Nanobody substitutions against the UPF0235 protein RAS1_40680

The binder covered a group of strands and their adjoining loops on the Planctomycetota UPF0235 protein RAS1_40680, a surface where lysines and arginines lay among small and hydrophobic residues. All structures and binding outcomes here came from computation, and none was measured.

Target sequence: MTLDCLQLTESPAGVEFQIKVVPGASRDRVAGVLGTALKIAVSAPPEAGKANAAIIELLAARLAVRRKDVEIVSGHTQARKRIRVAGVSAVEVRQRLRQSDG

Starting nanobody: QVQLVESGGGLVQAGASLRLSCAASGSIFSSAFIEMGWYRQAPGKQRELVAAINTGNGNTNYADSVKGRFTISRDRAKNMVYLQMNSLKPEDTAVYYCNFEEFDDDYDYTSWGQGTQVTVSS

Computed backbone of the complex, before any changes:
């Protein structure tokens, strides 16, 4: 998985990036990069509260942080969402996103 | 395939305005999500999103650094996307790229324009 175009922004609050949520998947997964955003596939619609909870759980697991360290900063009801993850650097985020079984 | 042609870049003084245009041509699949937008890249920096518009529902997204100054819009009949850039600052200097993305669970298509230079002098 190539992450060259994924835009990550570091700040004192953590690492911020955008995701694009694609509904209708058979399971929730990190599915690559679209533009400068991380593509995330989910089984629920992107506007549903279940989709947001699934996204937080998926990213927390993938980035090896706690659920409370993952925040949806904006776009709660839209496919394009802004995410902030506390407790990691941009380098760690890229490394952990590259570590995939598929 | 979707081909993108940008225009409207140039050299201006701080505080000026520019309007970028992007013409899209080619085949578009109506059943997928379609997002068009503008990205920019200054030398030595990552390419960053400036503004995006979802062609289905019209939702827009802006980088924090341009909110209130830039406006993205579209003309569906002409397959055009515009970026109105007001109150330009030297830090807006970059190559601006039009982007087209068409995607769903099992399909991705991404196209980039060649870029148009915007230079804002102090």
């Amino acid at each position: 998985m190539t992450l060259d175009c994924l835009q990550l922004t570091e700040s004192p609050a953590g690492v911020e990036f955008q995701i694009k949520v694609v509904p209708g998947a058979s399971r929730d997964r990190v599915a690559g990069v679209l533009g400068t955003a991380l593509k995330i596939a989910v089984s629920a619609p992107p506007e549903a509260g279940k989709a947001n909870a699934a996204i937080i759980e998926l990213l927390a697991a993938r980035l090896a942080v706690r659920r409370k360290d993952v925040e949806i900063v904006s776009g709660h009801t839209q496919a394009r969402k802004r995410i902030r993850v506390a407790g990691v650097s941009a380098v760690e985020v890229r490394q952990r996103l590259r570590q995939s079984d598929g | 395939q979707v081909q993108l042609v940008e225009s409207g870049g140039g050299l201006v003084q701080a505080g000026a305005s520019l309007r970028l245009s992007c013409a899209a041509s080619g085949s578009i699949f109506s059943s997928a999500f379609i997002e068009m937008g503008w990205y920019r890249q200054a030398p030595g920096k990552q390419r960053e999103l400036v503004a995006a518009i979802n062609t289905g529902n019209g939702n827009t997204n802006y980088a924090d650094s341009v909110k209130g100054r830039f406006t993205i819009s579209r003309d569906r009949a002409k397959n055009m996307v515009y970026l109105q850039m007001n109150s330009l600052k030297p830090e807006d200097t970059a190559v601006y790229y039009c982007n087209f993305e068409e995607f769903d669970d099992d399909y991705d298509y991404t196209s980039w324009g060649q870029g148009t230079q915007v230079t804002v002098s102090s």

Numbering ran sequentially along each chain, without an antibody scheme. Each trial made one substitution in the parent sequence, the best design up to that point.

Trial 1 made D104H in CDR3, where the binder's Asp104 had hydrogen bonded through its backbone to the target's Lys39. Predicted affinity decreased sharply. The variant could not be placed reliably on the target, which the loss of an aspartate that bonded only through its backbone did not readily explain.

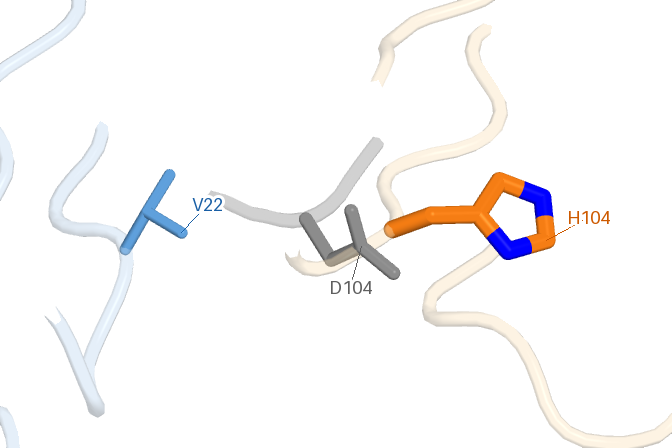
D104H overlaid on the parent pose near Val22, with the old side chain gray, the new one orange and target residues blue. Only one of the repeated predictions is pictured each time, with dashes for its possible hydrogen bonds; the description keeps to bonds found in a majority of the models.

Trial 2, F103L, replaced a CDR3 ring that rested against the target's Lys20, Val22 and Leu34. The variant was far inferior by the score. No dependable pose emerged, perhaps because leucine was too small to span this patch.

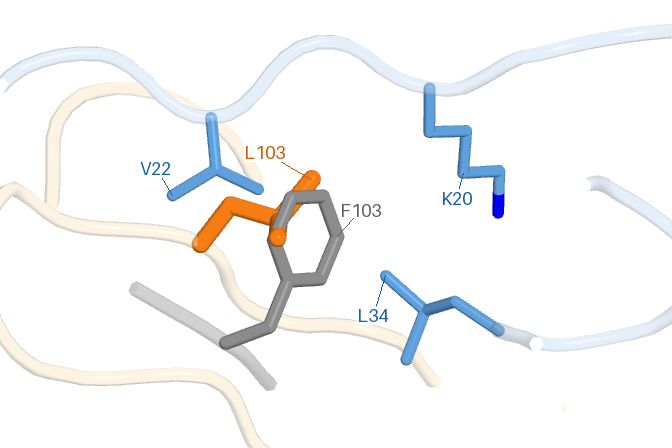
F103L beside the target's Lys20, Val22 and Leu34.

In trial 3, N59A shortened a CDR2 residue that lay against the target's Gln78. Predicted affinity increased, and the variant became the parent sequence. Ala59 only grazed Gln78, suggesting that a small side chain fitted this spot more easily.

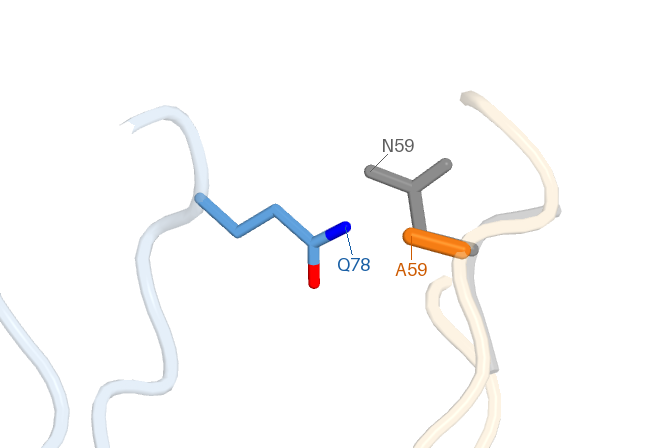
N59A beside the target's Gln78.

Trial 4 made E101T in CDR3. The binder's Glu101 had formed a salt bridge with the target's Lys20, packed against Leu34 and hydrogen bonded to the backbone of Gly35. Predicted affinity decreased. Threonine still touched Leu34 and hydrogen bonded to Lys20, but probably lacked the charge and reach for the full set of interactions.

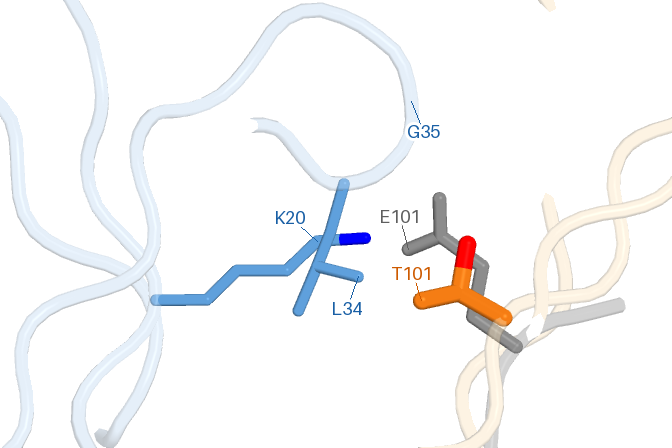
E101T with the target's Lys20, Leu34 and Gly35.

Trial 5, T110V, exchanged a hydroxyl for a methyl at a CDR3 position that brushed the target's Leu34. This design was superior by the score and was carried forward. Val110 touched Leu34 just as lightly, while the binder's Asp105 gained a hydrogen bond to the target's Ser26, so the benefit may have come indirectly through the loop's shape.

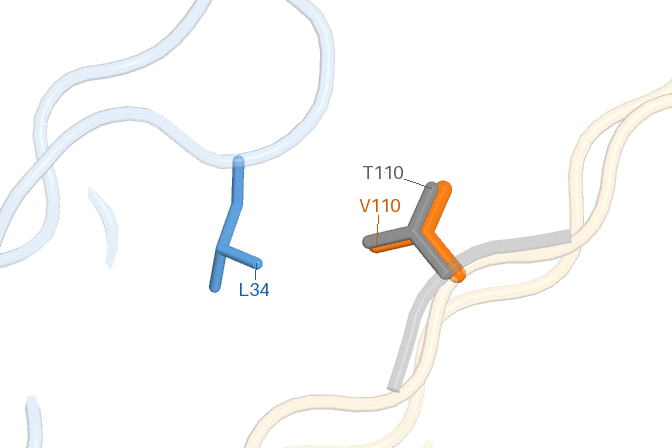
T110V near the target's Leu34.

Trial 6, E101Q, neutralized the glutamate that contacted the target's Lys20, Leu34 and Gly35. Predicted affinity decreased steeply. Glutamine kept Leu34 and a hydrogen bond to Lys20, but neither the salt bridge nor the Gly35 bond. Elsewhere, the binder's Gln46 gained a bond to the target's Leu8 backbone, while its Phe33, Tyr39 and Asn61 lost contacts with Ala79, Arg80 and Gln18, respectively. Matching glutamate's length was apparently not enough without its charge.

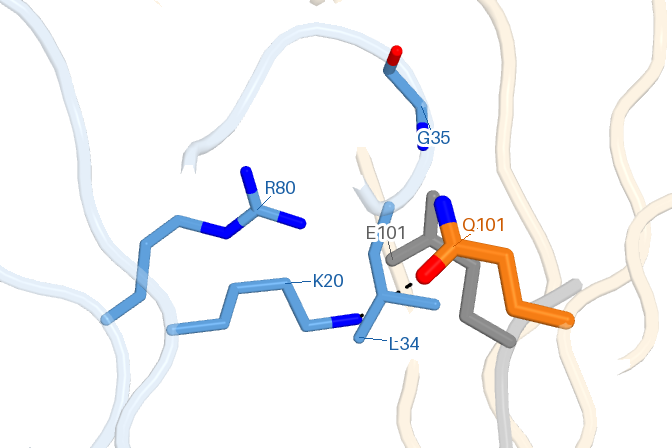
E101Q among the target's Lys20, Leu34, Gly35 and Arg80.

Trial 7 made M36R in CDR1, where Met36 had no consistent contact with the target. The result was much inferior by the score, and its pose was uncertain. Methionine here usually points into the nanobody core, so a buried charge may have disturbed the fold.

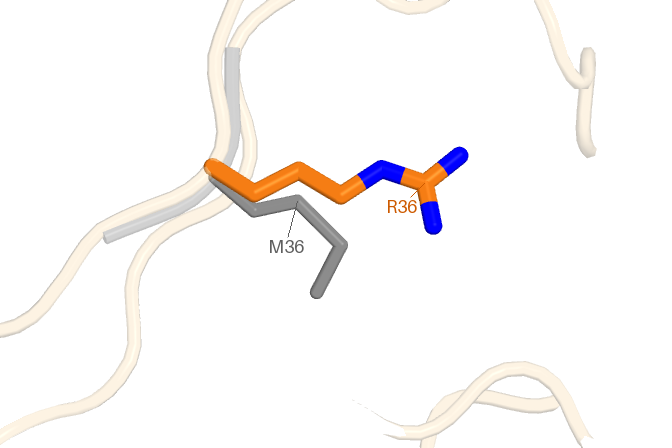
M36R overlaid on the parent pose, with no target residue close enough to draw.

In trial 8, D105E lengthened a CDR3 aspartate that touched the target's Ala25, hydrogen bonded to Ser26 and formed a salt bridge with Arg29, while its backbone bonded to Arg29 and Lys39. Predicted affinity was essentially unchanged, and the parent kept Asp105. Glutamate preserved the hydrogen bonds and lost the salt bridge, a loss possibly offset by new packing against Ser26.

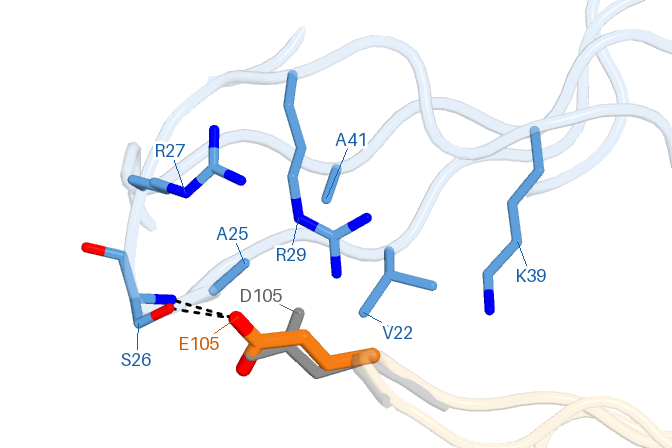
D105E near the target's Ala25, Ser26, Arg29 and Lys39.

Trial 9, E101N, put a short amide in place of the glutamate bonded to the target's Lys20 and Gly35. A large decrease in predicted affinity followed. The model found no convincing pose, plausibly because both charge and reach were gone.

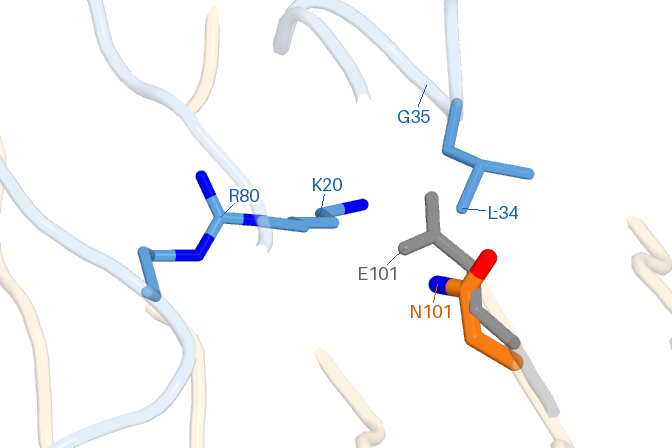
E101N overlaid on the parent pose by the target's Lys20, Leu34, Gly35 and Arg80.

Trial 10 made D104H on the parent carrying N59A and T110V, in which Asp104 still bonded through its backbone to the target's Lys39. The variant was superior by the score and became the parent sequence. His104 kept that bond. The binder's Phe103 took over contact with the target's Ala79 from Phe33, and its Tyr39 lost a hydrogen bond to Arg80. The contacts did not explain the reversal from trial 1, but the effect seemed to depend on the surrounding sequence.

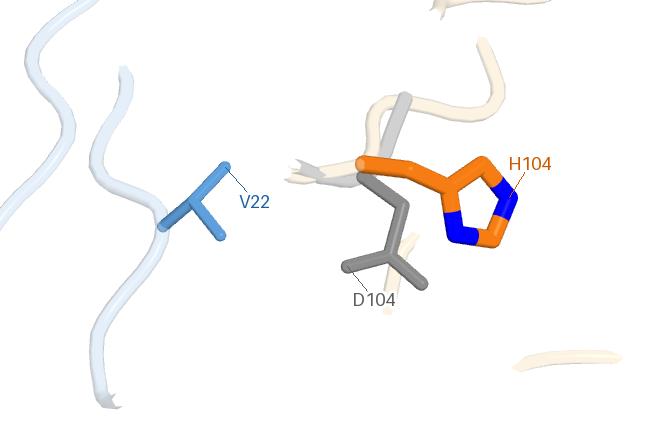
D104H near the target's Val22.

Trial 11, F103Q, replaced the ring that now lay against the target's Lys20, Val22, Leu34 and Ala79. Predicted affinity decreased. Glutamine retained all but Ala79 and added a hydrogen bond to the Val21 backbone. As with leucine, the likely shortfall was the loss of a broad aromatic surface.

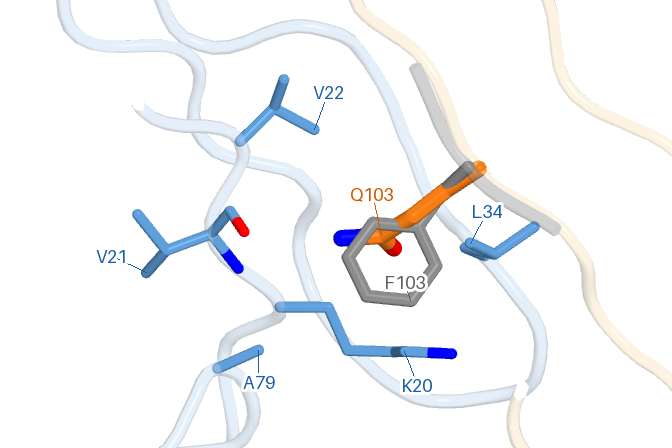
F103Q among the target's Lys20, Val21, Val22, Leu34 and Ala79.

In trial 12, N61S altered a CDR2 asparagine that hydrogen bonded to the target's Gln18 and leaned on Arg80. By the score, this variant was inferior. Serine scarcely reached either residue and was presumably too short.

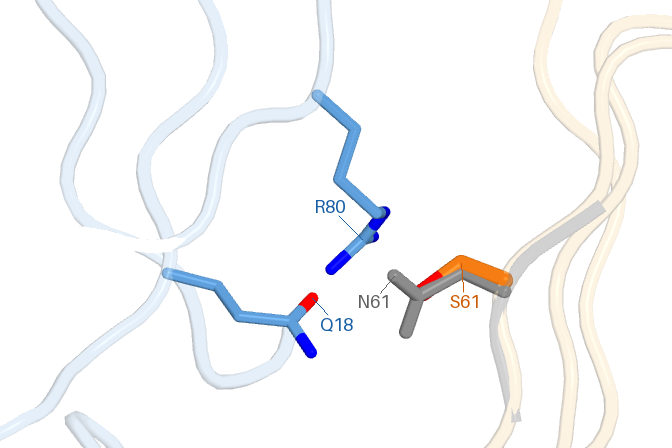
N61S with the target's Gln18 and Arg80.

Trial 13, E101I, placed a branched hydrocarbon where glutamate met the target's Lys20, Leu34 and Gly35. Predicted affinity decreased greatly, and no reliable complex was obtained. Isoleucine might have suited Leu34, but it offered nothing to the lysine's charge or the glycine's backbone.

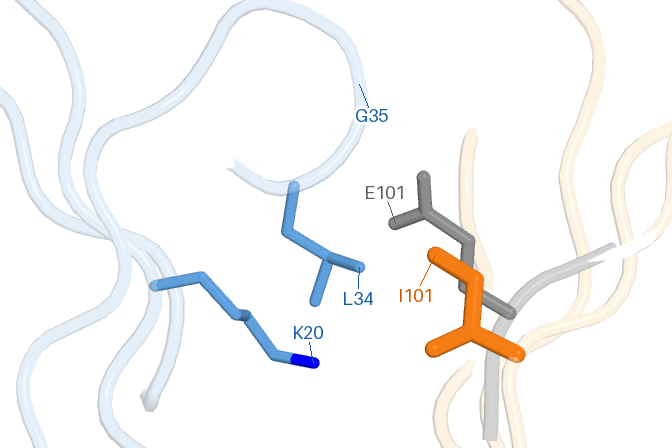
E101I overlaid on the parent pose by the target's Lys20, Leu34 and Gly35.

Trial 14 made A59H in CDR2, where the alanine had by then settled against the target's Gln78. The variant proved inferior by the score. Histidine also packed against Gln78, so the contacts gave no clear cause, although a preference for little bulk would fit the asparagine result too.

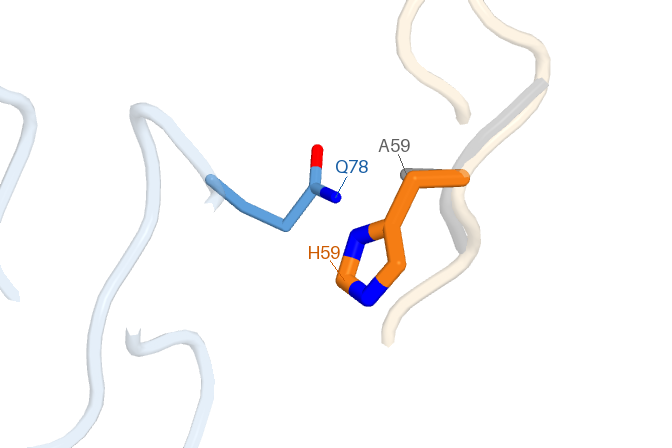
A59H beside the target's Gln78.

Trial 15, E101A, trimmed to a methyl the side chain that engaged the target's Lys20, Leu34 and Gly35. Predicted affinity decreased markedly. The binder had no well-defined placement, consistent with losing a polar anchor.

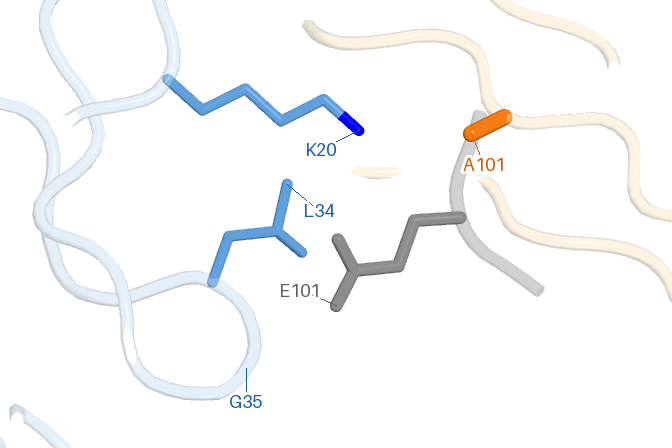
E101A overlaid on the parent pose by the target's Lys20, Leu34 and Gly35.

In trial 16, F33R replaced a CDR1 phenylalanine that packed against the target's Pro23. Predicted affinity increased, and the substitution was kept. Arg33 made only glancing contact with Val22 and Pro23, which left the gain unexplained but suggested that the ring was dispensable.

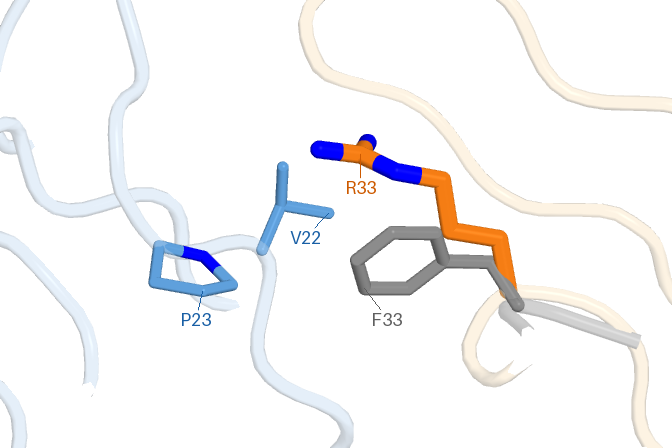
F33R near the target's Val22 and Pro23.

Trial 17, E101D, shortened the acid that contacted the target's Lys20, Leu34 and Gly35. It was far inferior by the score. Aspartate formed salt bridges with Lys20 and Lys39 and touched Leu34, but lost the Gly35 bond, and the pose shifted. The binder's Arg33 gained a bond to the target's Gly24 backbone and its Phe103 reached Ala25 and Ala41, while its Tyr39 left Thr36 and both Asn57 and Ala59 left Gln78. Charge without glutamate's reach apparently could not hold the original arrangement.

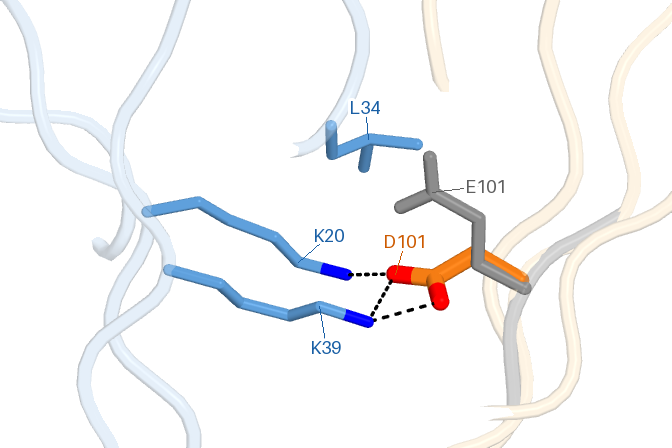
E101D with the target's Lys20, Leu34 and Lys39, the parent binder overlaid on the new pose.

The best design came from trial 16 and combined F33R, N59A, D104H and T110V. Its interface was modelled with confidence, and its predicted affinity was far above that of the starting nanobody.

Final nanobody: QVQLVESGGGLVQAGASLRLSCAASGSIFSSARIEMGWYRQAPGKQRELVAAINTGNGATNYADSVKGRFTISRDRAKNMVYLQMNSLKPEDTAVYYCNFEEFHDDYDYVSWGQGTQVTVSS

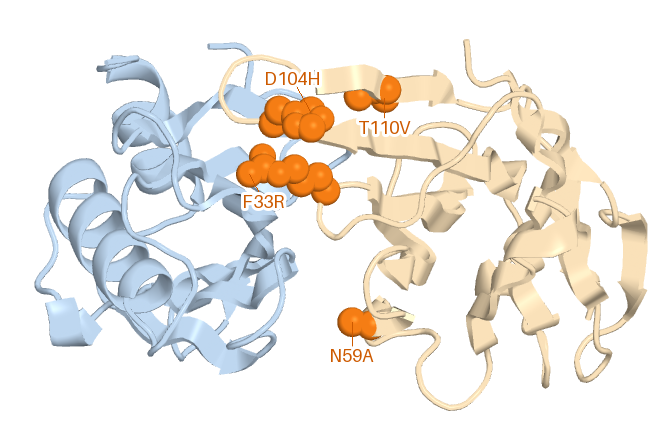
The final complex, with the target pale blue, the binder pale orange and the substituted side chains as orange spheres.

Above all, the predictions favored glutamate at binder position 101, with the charge and length to engage both the target's Lys20 and its Gly35 backbone, and phenylalanine at 103 over the patch around Leu34. They also favored asparagine at 61 facing Gln18 and Arg80, a small residue at 59 beside Gln78, and either acid at 105 by Ser26. Valine at 110, arginine at 33 and, in the later background only, histidine at 104 helped for less certain reasons. The binder's Glu35, Asp64 and Asp108 formed modelled salt bridges with the target's Lys20 and Arg80, Arg82, and Lys39, respectively, but were never varied. The changes to avoid, by these predictions, were neutralizing or shortening Glu101, removing the Phe103 ring, shortening Asn61, enlarging Ala59 and putting arginine at 36.